Mutating an antibody Fv against a DUF1902 protein

The target is a DUF1902 domain-containing protein from Pseudomonadota, possibly just one domain of it.

Target sequence: MNPVIVVKAAFDAEAGVWIIESSDVHGLRIEAPTLEALVERIPVAIQDLLGTDLSDDALIDTPIEVIAHAGTRVRLSLAA

Starting Fv: VH: QVQLQESGPGLVAPSQSLSITCTVSGFSLTNSIVNWVRQPPGKGLEWLGMIDDDGDTAYNSALKSRLSISKDNSKSQVFLKMNSLHTDDTARYYCARQLQTSLAYWGQGTTLTVSS VL: DIVLTQSPASLSASVGETVTITCRASGNIGIRLAWYQQKQGKSPQLLVYYNDFLGDGVPSRFSGSGSGTQYSLKINSLQPDDFGSYYCQHYDNNVFTFGGGTKLEIK

Predicted structure:
């Protein structure tokens, strides 16, 4: 199995924040005004959701991959 | 922009019932958790209860017999109902949106006075 | 049920001072401790969540710390806008608990 936790983020234009679109860890429902702030918040929220005992000396350094995308539109003149 | 706005009757007589509405915008109630908190004049914050995205509720155990929280997802409204009011229920009532384990967005609150 | 005890209940301080407000829990609450600021006549606002993470737009002169049953909010270099009430909060199993509050007044 892949040891990497994958989290997908998207910008919610109505709310004006980045949100969690999907996550390998169930129940992740954080948001932030910037993608940088969202990424900062993800590790502690995952630790909380999984009940991680931070005093445990057997903890494994676990990578998290955050995938985000943004789209925009422009109006152009097109010639046939 | 996430916004919550409470509206209620303002003044209610003892022994009657309270109904307060929280109208939300900028997020959907189908994937959000909303809590109710009150604050008597000059006093601290008291959690009343919550309703989650599936419509399940939890209540402050001291007030549970008198409280009911419901919502209408299509109208973006959450409702707080409280029966058998007495003067100790005089307070400012807030709705708040929960993120993980904290209350990140609050309404401005609405004041309820219980008086004859 | 967890009980949160804040101290002091009230505090007078001058602009530029550093103050510390404490929150003691009746049992171990881990990282699920938040702090709120309430200015007079306004709604509460989230300052700190998960014990030591700052809420959106909160200045870095605020900081949370603690573990187990003892938690603190520190405010460095008090500004005029910092006076008001402060509440700690715990969450577990769909239940929220607030401390009794600390009123911070200008000296």
């Amino acid at each position: 199995m892949n040891p990497v936790i994958v989290v997908k983020a998207a910008f919610d234009a109505e709310a004006g924040v980045w949100i969690i679109e999907s996550s390998d860890v169930h129940g992740l429902r954080i948001e932030a005004p910037t993608l940088e702030a969202l990424v900062e918040r993800i590790p502690v929220a995952i630790q909380d959701l999984l009940g991680t005992d931070l005093s445990d000396d057997a903890l494994i350094d676990t990578p998290i991959e955050v995938i985000a995308h943004a789209g925009t539109r422009v109006r152009l003149s097109l010639a046939a | 922009q996430v916004q919550l706005q409470e509206s209620g009757p303002g003044l209610v007589a003892p022994s009657q019932s309270l109904s307060i509405t929280c109208t939300v915008s900028g997020f959907s109630l189908t994937n959000s958790i909303v809590n109710w908190v009150r604050q008597p004049p000059g006093k601290g914050l008291e959690w009343l209860g919550m309703i989650d995205d599936d419509g399940d509720t939890a209540y402050n155990s001291a007030l549970k017999s008198r409280l009911s929280i419901s919502k209408d997802n299509s109208k973006s409204q959450v409702f707080l109902k409280m029966n058998s009011l007495h003067t100790d229920d005089t307070a400012r009532y807030y709705c708040a949106r929960q993120l993980q384990t904290s209350l990140a967005y609050w309404g401005q609150g609405t004041t309820l006075t219980v008086s004859s | 049920d967890i009980v949160l005890t804040q101290s002091p209940a009230s505090l007078s301080a001058s602009v530029g001072e550093t103050v510390t407000i404490t929150c003691r829990a009746s049992g171990n609450i881990g990282i699920r401790l938040a702090w709120y600021q309430q200015k007079q006549g306004k709604s509460p606002q989230l300052l700190v969540y998960y014990n030591d993470f700052l809420g959106d737009g909160v200045p870095s002169r605020f900081s949370g710390s603690g573990s187990g049953t003892q938690y603190s909010l520190k405010i460095n270099s008090l500004q005029p806008d910092d006076f008001g009430s402060y509440y700690c909060q715990h969450y577990d199993n769909n239940v929220f608990t607030f401390g009794g509050g600390t009123k911070l007044e200008i000296k």

The target's site spans a helical face, including Arg41, Val44 and Asp48, and neighbouring strands and loops, including Glu14, Ala15 and Arg29 to Glu31. Numbering is sequential along each chain, and binder residues are marked VH or VL. All structures and outcomes here are computed predictions, not measurements. Each mutant is built on and compared with the baseline, the best design so far.

1. Q: VL Phe53, in CDR-L2, packs against target Val44. True or false: mutating it to Tyr would boost predicted affinity? A: False; it stays about level, so Phe stays. Tyr also rests on Val44, and its hydroxyl apparently adds little.

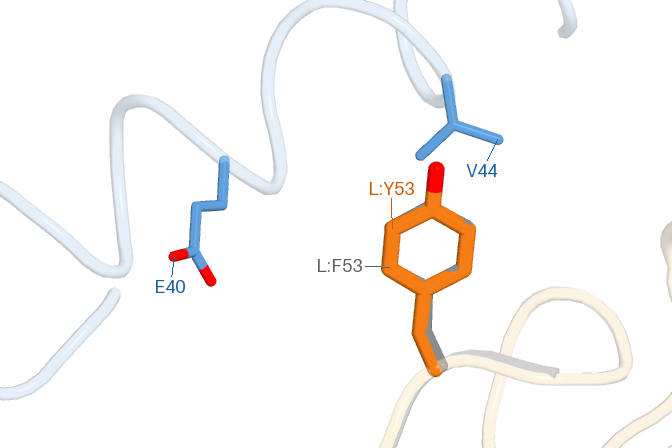
VL Phe53 to Tyr beside target Glu40 and Val44, with the old side chain gray, the new one orange and target residues blue. In every panel, a dashed line is a polar contact in that particular model; some don't hold up in repeat predictions, and the text doesn't count them.

2. Q: In CDR-L2, VL Phe53 touches target Val44, while VL Asp56 lies against target Pro33 and salt-bridges target Arg41. Does predicted binding survive Phe53 to Asp plus Asp56 to Ser intact? A: No, it weakens greatly, and both are discarded. The mutant cannot be placed reliably. Losing a hydrophobic contact, a charge pair or both could be responsible.

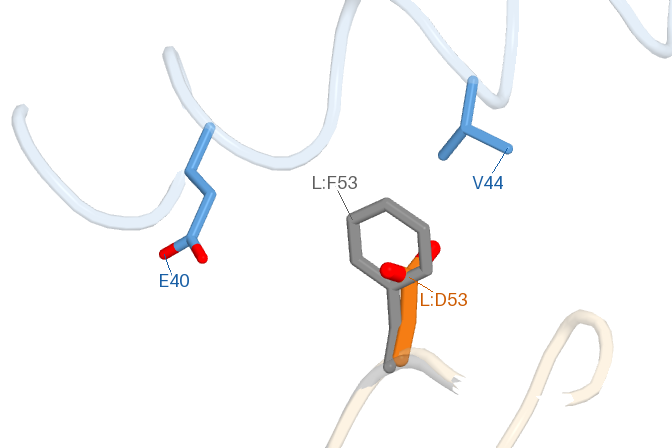
VL Phe53 to Asp, overlaid on the baseline pose, near target Glu40 and Val44.

3. Q: VH Gly26, in CDR-H1, grazes target Glu14 and Ala15. VL Tyr50, in CDR-L2, covers target Val44, Ala45 and Asp48, hydrogen-bonding to the last. With Gly26 to Trp and Tyr50 to Leu, is predicted binding stronger or weaker? A: Much weaker, so neither is kept. No trustworthy pose emerges. Leu lacks Tyr's broad ring and hydroxyl, and Trp may crowd the loop, but their effects cannot be separated.

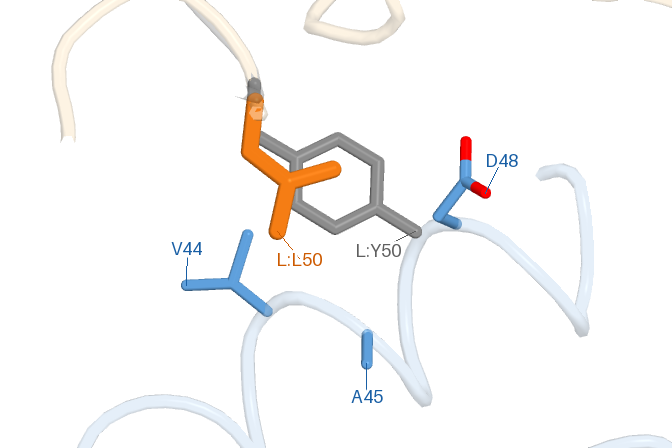
VL Tyr50 to Leu with target Val44, Ala45 and Asp48.

4. Q: VH Asp53, in CDR-H2, salt-bridges target Arg29, and VH Leu99, in CDR-H3, leans on target Glu31. Do Asp53 to Glu and Leu99 to Val improve complementarity? A: Yes, predicted binding improves, and both enter the baseline. Glu keeps the bridge, while Val touches target Ile30 and Glu31. VH Gln100 gains hydrogen bonds to the backbone of target Gly27 and Ile30, and VH Val2 meets target Ala15. CDR-H3 may sit more snugly, though neither mutation can claim sole credit.

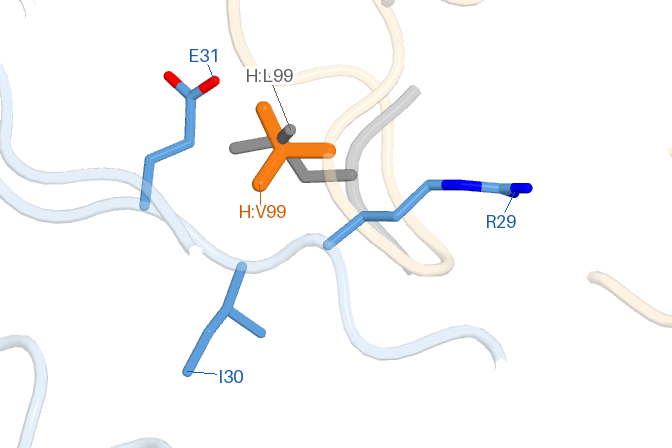
VH Leu99 to Val with target Arg29, Ile30 and Glu31.

5. Q: In CDR-H3, VH Gln100 hydrogen-bonds to the backbone of target Gly27, Arg29 and Ile30, while VH Ala104 makes no lasting contact. True or false: Gln100 to Asp with Ala104 to Asn would raise predicted affinity? A: False; it falls sharply, and both are dropped. Asp retains only a main-chain hydrogen bond with Arg29 and packing on Ile30. Asn finds no steady partner, and VL Tyr50 loses target Asp48. Asp's shorter, charged side chain cannot donate hydrogen bonds as Gln does, a plausible cause, though Asn may contribute.

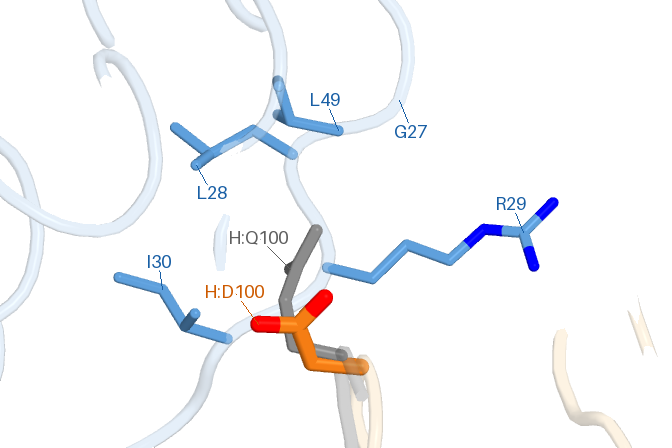
VH Gln100 to Asp with target Gly27 to Ile30 and Leu49.

6. Q: VH Tyr105, in CDR-H3, hydrogen-bonds to target Glu31. Does predicted binding come through Tyr105 to Ser intact? A: No, it weakens, so Tyr remains. Ser makes no steady contact, probably because its hydroxyl cannot reach as far.

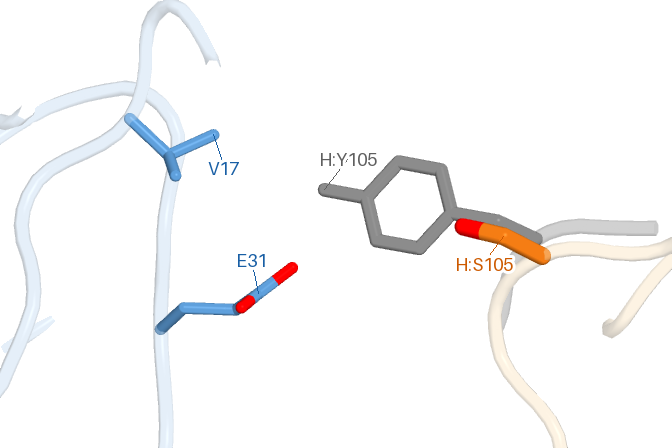
VH Tyr105 to Ser near target Val17 and Glu31.

7. Q: VH Gly26 only brushes target Glu14 and Ala15. Does Gly26 to Ser make predicted binding stronger or weaker? A: Neither; about equal, and Gly stays. Ser packs against Glu14 and forms a main-chain hydrogen bond with Ala15, yet these contacts bring no clear benefit.

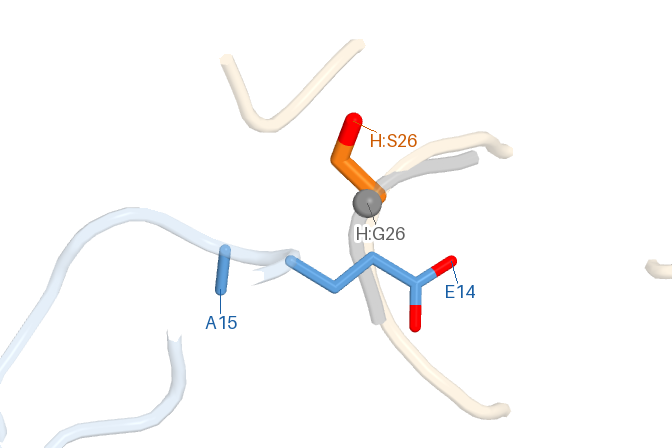
VH Gly26 to Ser beside target Glu14 and Ala15.

8. Q: VH Tyr105 hydrogen-bonds to target Glu31, and VL Arg32, in CDR-L1, packs against and salt-bridges target Asp48. Do Tyr105 to Arg and Arg32 to Lys improve the fit? A: No, predicted binding worsens greatly, and both are rejected. The pose becomes uncertain. Either mutation could be responsible: both place positive charge near an acid, which suggests that shape matters too.

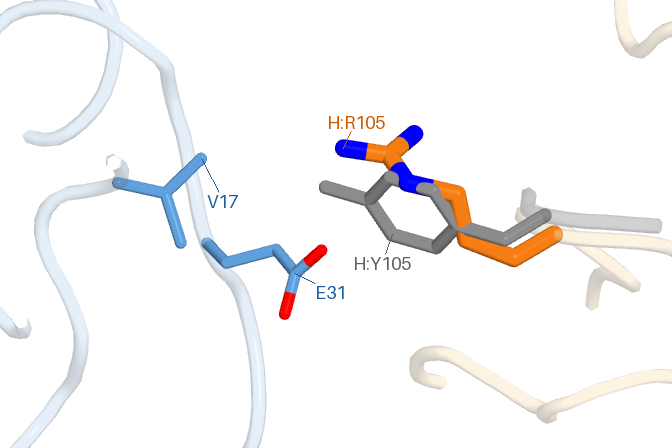
VH Tyr105 to Arg near target Val17 and Glu31.

9. Q: VH Val99 packs against target Ile30 and Glu31. True or false: Val99 to Thr would boost predicted affinity? A: False; it goes down, so Val is retained. Thr only skims target Arg29 to Glu31, although VH Tyr105 now packs on Glu31. Thr is shaped like Val, so replacing a methyl with a hydroxyl probably spoils a nonpolar contact.

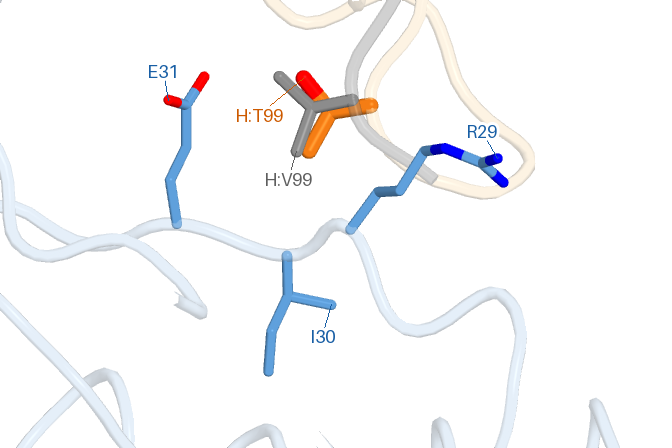
VH Val99 to Thr with target Arg29, Ile30 and Glu31.

10. Q: VH Gly26 sits lightly against target Glu14 and Ala15. Does predicted binding survive Gly26 to Val? A: Yes, about intact, and the baseline stands. Val touches Ala15 and VH Gln100 gains target Leu28, but VH Gln1 loses its main-chain bond with Glu14 and VH Val2 leaves Ala15. The gains and losses may cancel.

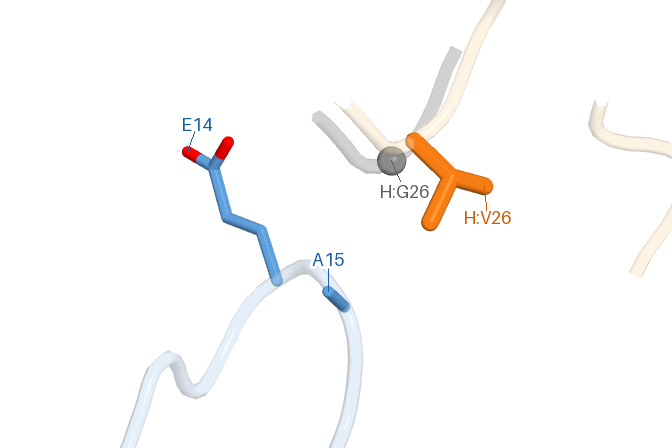
VH Gly26 to Val beside target Glu14 and Ala15.

11. Q: With VH Gly26 to Ala, at the same faint contact with target Glu14 and Ala15, is predicted binding stronger or weaker? A: Neither, so Gly remains. Ala rests on Glu14. This position seems to tolerate small side chains without rewarding them.

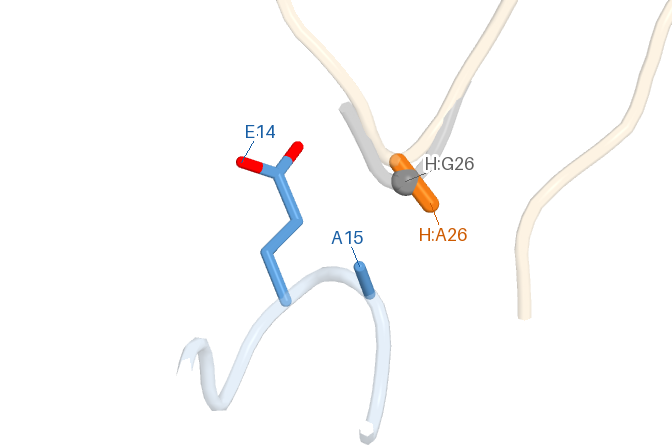
VH Gly26 to Ala beside target Glu14 and Ala15.

12. Q: VL Arg32 lies against target Asp48 in a salt bridge. Does Arg32 to Tyr improve complementarity? A: No, predicted binding is far worse, and Arg stays. No dependable pose is found. Tyr cannot form the bridge, and since the Lys-containing mutant also fared badly, Arg's flat, charged tip may be what suits Asp48.

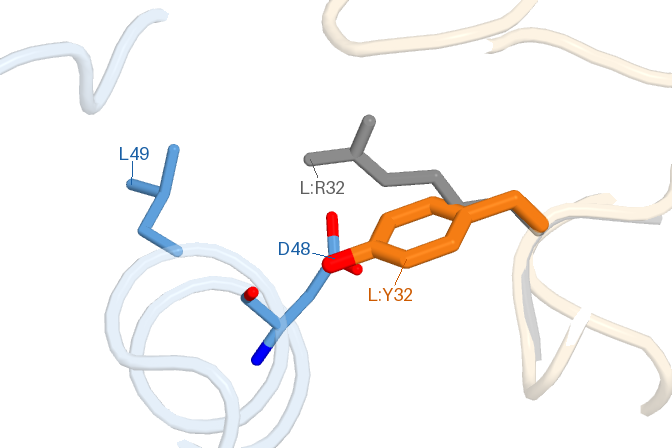
VL Arg32 to Tyr, overlaid on the baseline pose, near target Asp48 and Leu49.

13. Q: VL Tyr49, a framework residue, packs against and hydrogen-bonds to target Arg41. True or false: Tyr49 to Arg would raise predicted affinity? A: False; it drops steeply, and the mutation is discarded. The binder's placement becomes unreliable. Likely reasons are the lost ring and repulsion between the arginines.

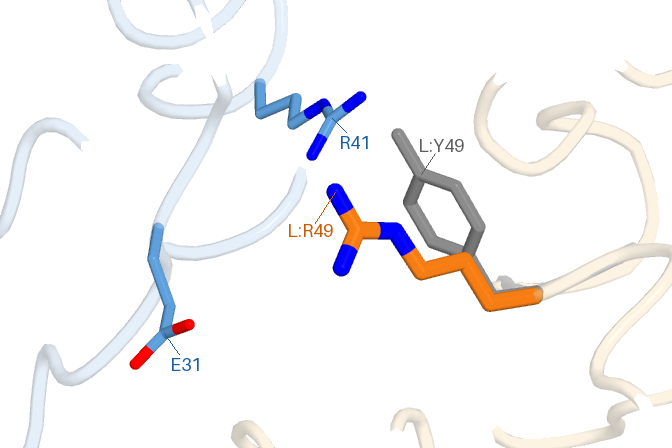
VL Tyr49 to Arg, overlaid on the baseline pose, near target Glu31 and Arg41.

14. Q: VH Leu29, in CDR-H1, has no stable target contact. Does predicted binding survive Leu29 to Arg intact? A: Yes, and it improves, so Arg joins the baseline. It packs on target Ile19, while VH Phe27 gains target Asp12, Ala15 and Ile19, and VH Val2 loses Ala15. The long side chain may help CDR-H1 settle against the target's strands.

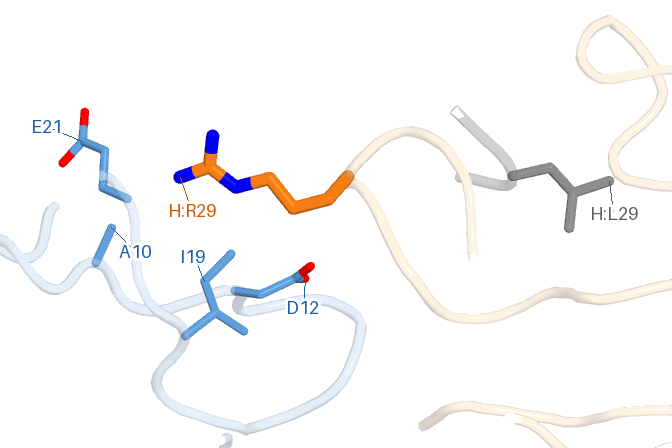
VH Leu29 to Arg, with the old binder overlaid on the new pose, near target Ala10, Asp12, Ile19 and Glu21.

15. Q: VH Ile33, in CDR-H1, packs against target Arg29. Is predicted binding stronger or weaker after Ile33 to Val? A: Neither; about equal, and Ile is kept. Val loses the contact, while VH Ser28 gains a backbone hydrogen bond to target Glu14. The lost packing may be minor or compensated.

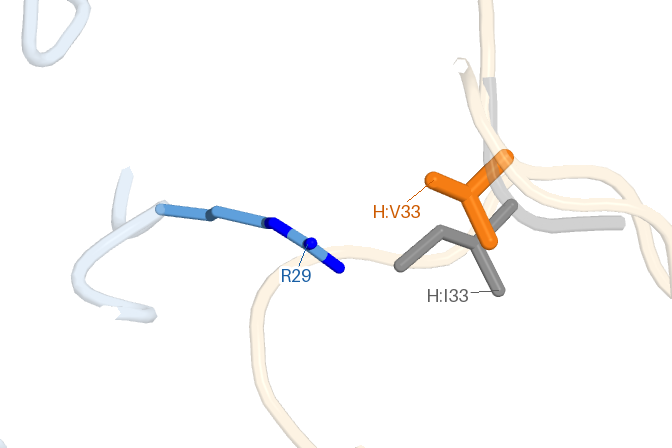
VH Ile33 to Val beside target Arg29.

16. Q: VL Tyr49 meets target Arg41 through packing and a hydrogen bond. Does Tyr49 to Phe improve complementarity? A: Yes, predicted binding improves, and Phe is carried forward. It packs on Arg41 without the hydrogen bond, and VL Phe53 now touches Arg41 too. The ring seems to matter more than the hydroxyl, perhaps through cation–pi attraction.

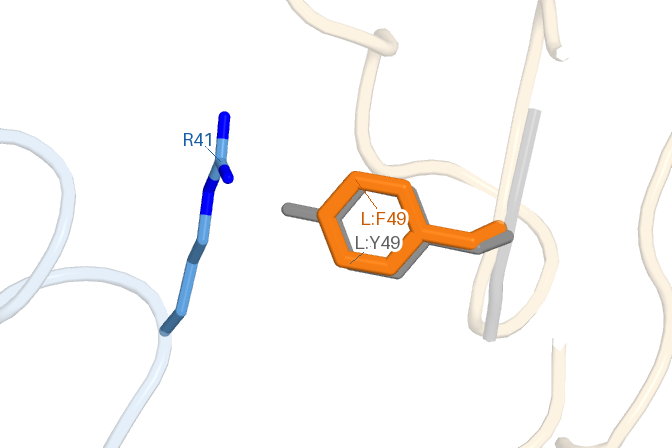
VL Tyr49 to Phe beside target Arg41.

The best design overall carries VH Leu29 to Arg, VH Asp53 to Glu, VH Leu99 to Val and VL Tyr49 to Phe. It has a confidently modelled interface and is predicted to bind far better than the starting Fv.

Final Fv: VH: QVQLQESGPGLVAPSQSLSITCTVSGFSRTNSIVNWVRQPPGKGLEWLGMIDEDGDTAYNSALKSRLSISKDNSKSQVFLKMNSLHTDDTARYYCARQVQTSLAYWGQGTTLTVSS VL: DIVLTQSPASLSASVGETVTITCRASGNIGIRLAWYQQKQGKSPQLLVFYNDFLGDGVPSRFSGSGSGTQYSLKINSLQPDDFGSYYCQHYDNNVFTFGGGTKLEIK

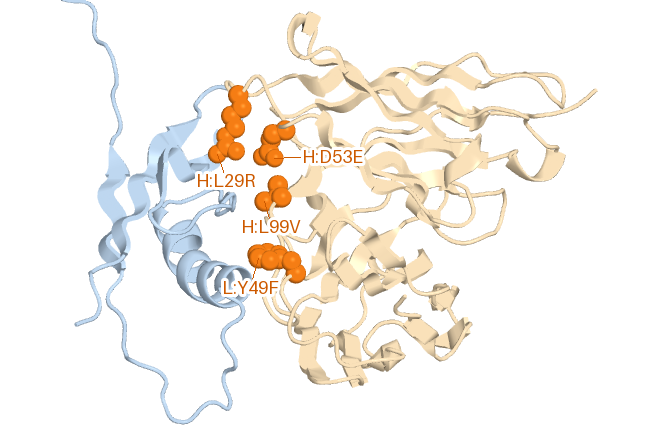
The final complex, with the target pale blue, the binder pale orange and side chains that differ from the start as orange spheres.

On the target's helix, the predictions favor VL Arg32 paired with Asp48 and an aromatic ring, preferably Phe, at VL 49 against Arg41. VL Tyr50, Phe53 and Asp56 complete this patch, although Tyr serves about equally at 53, and Tyr50 and Asp56 were never mutated alone.

Along target Arg29 to Glu31, they favor an acid at VH 53, nonpolar Val at VH 99, Gln at VH 100 to bond with the backbone, and the reach of VH Tyr105, which shares Glu31 with VH Arg97. VH Arg29 extends the interface to target Ile19, while VH 26 and 33 tolerate modest changes.

The predictions argue against positive charge facing target Arg41, giving up the salt bridge to target Asp48, Thr at VH 99, and shortening side chains that must reach the target's loop to form hydrogen bonds.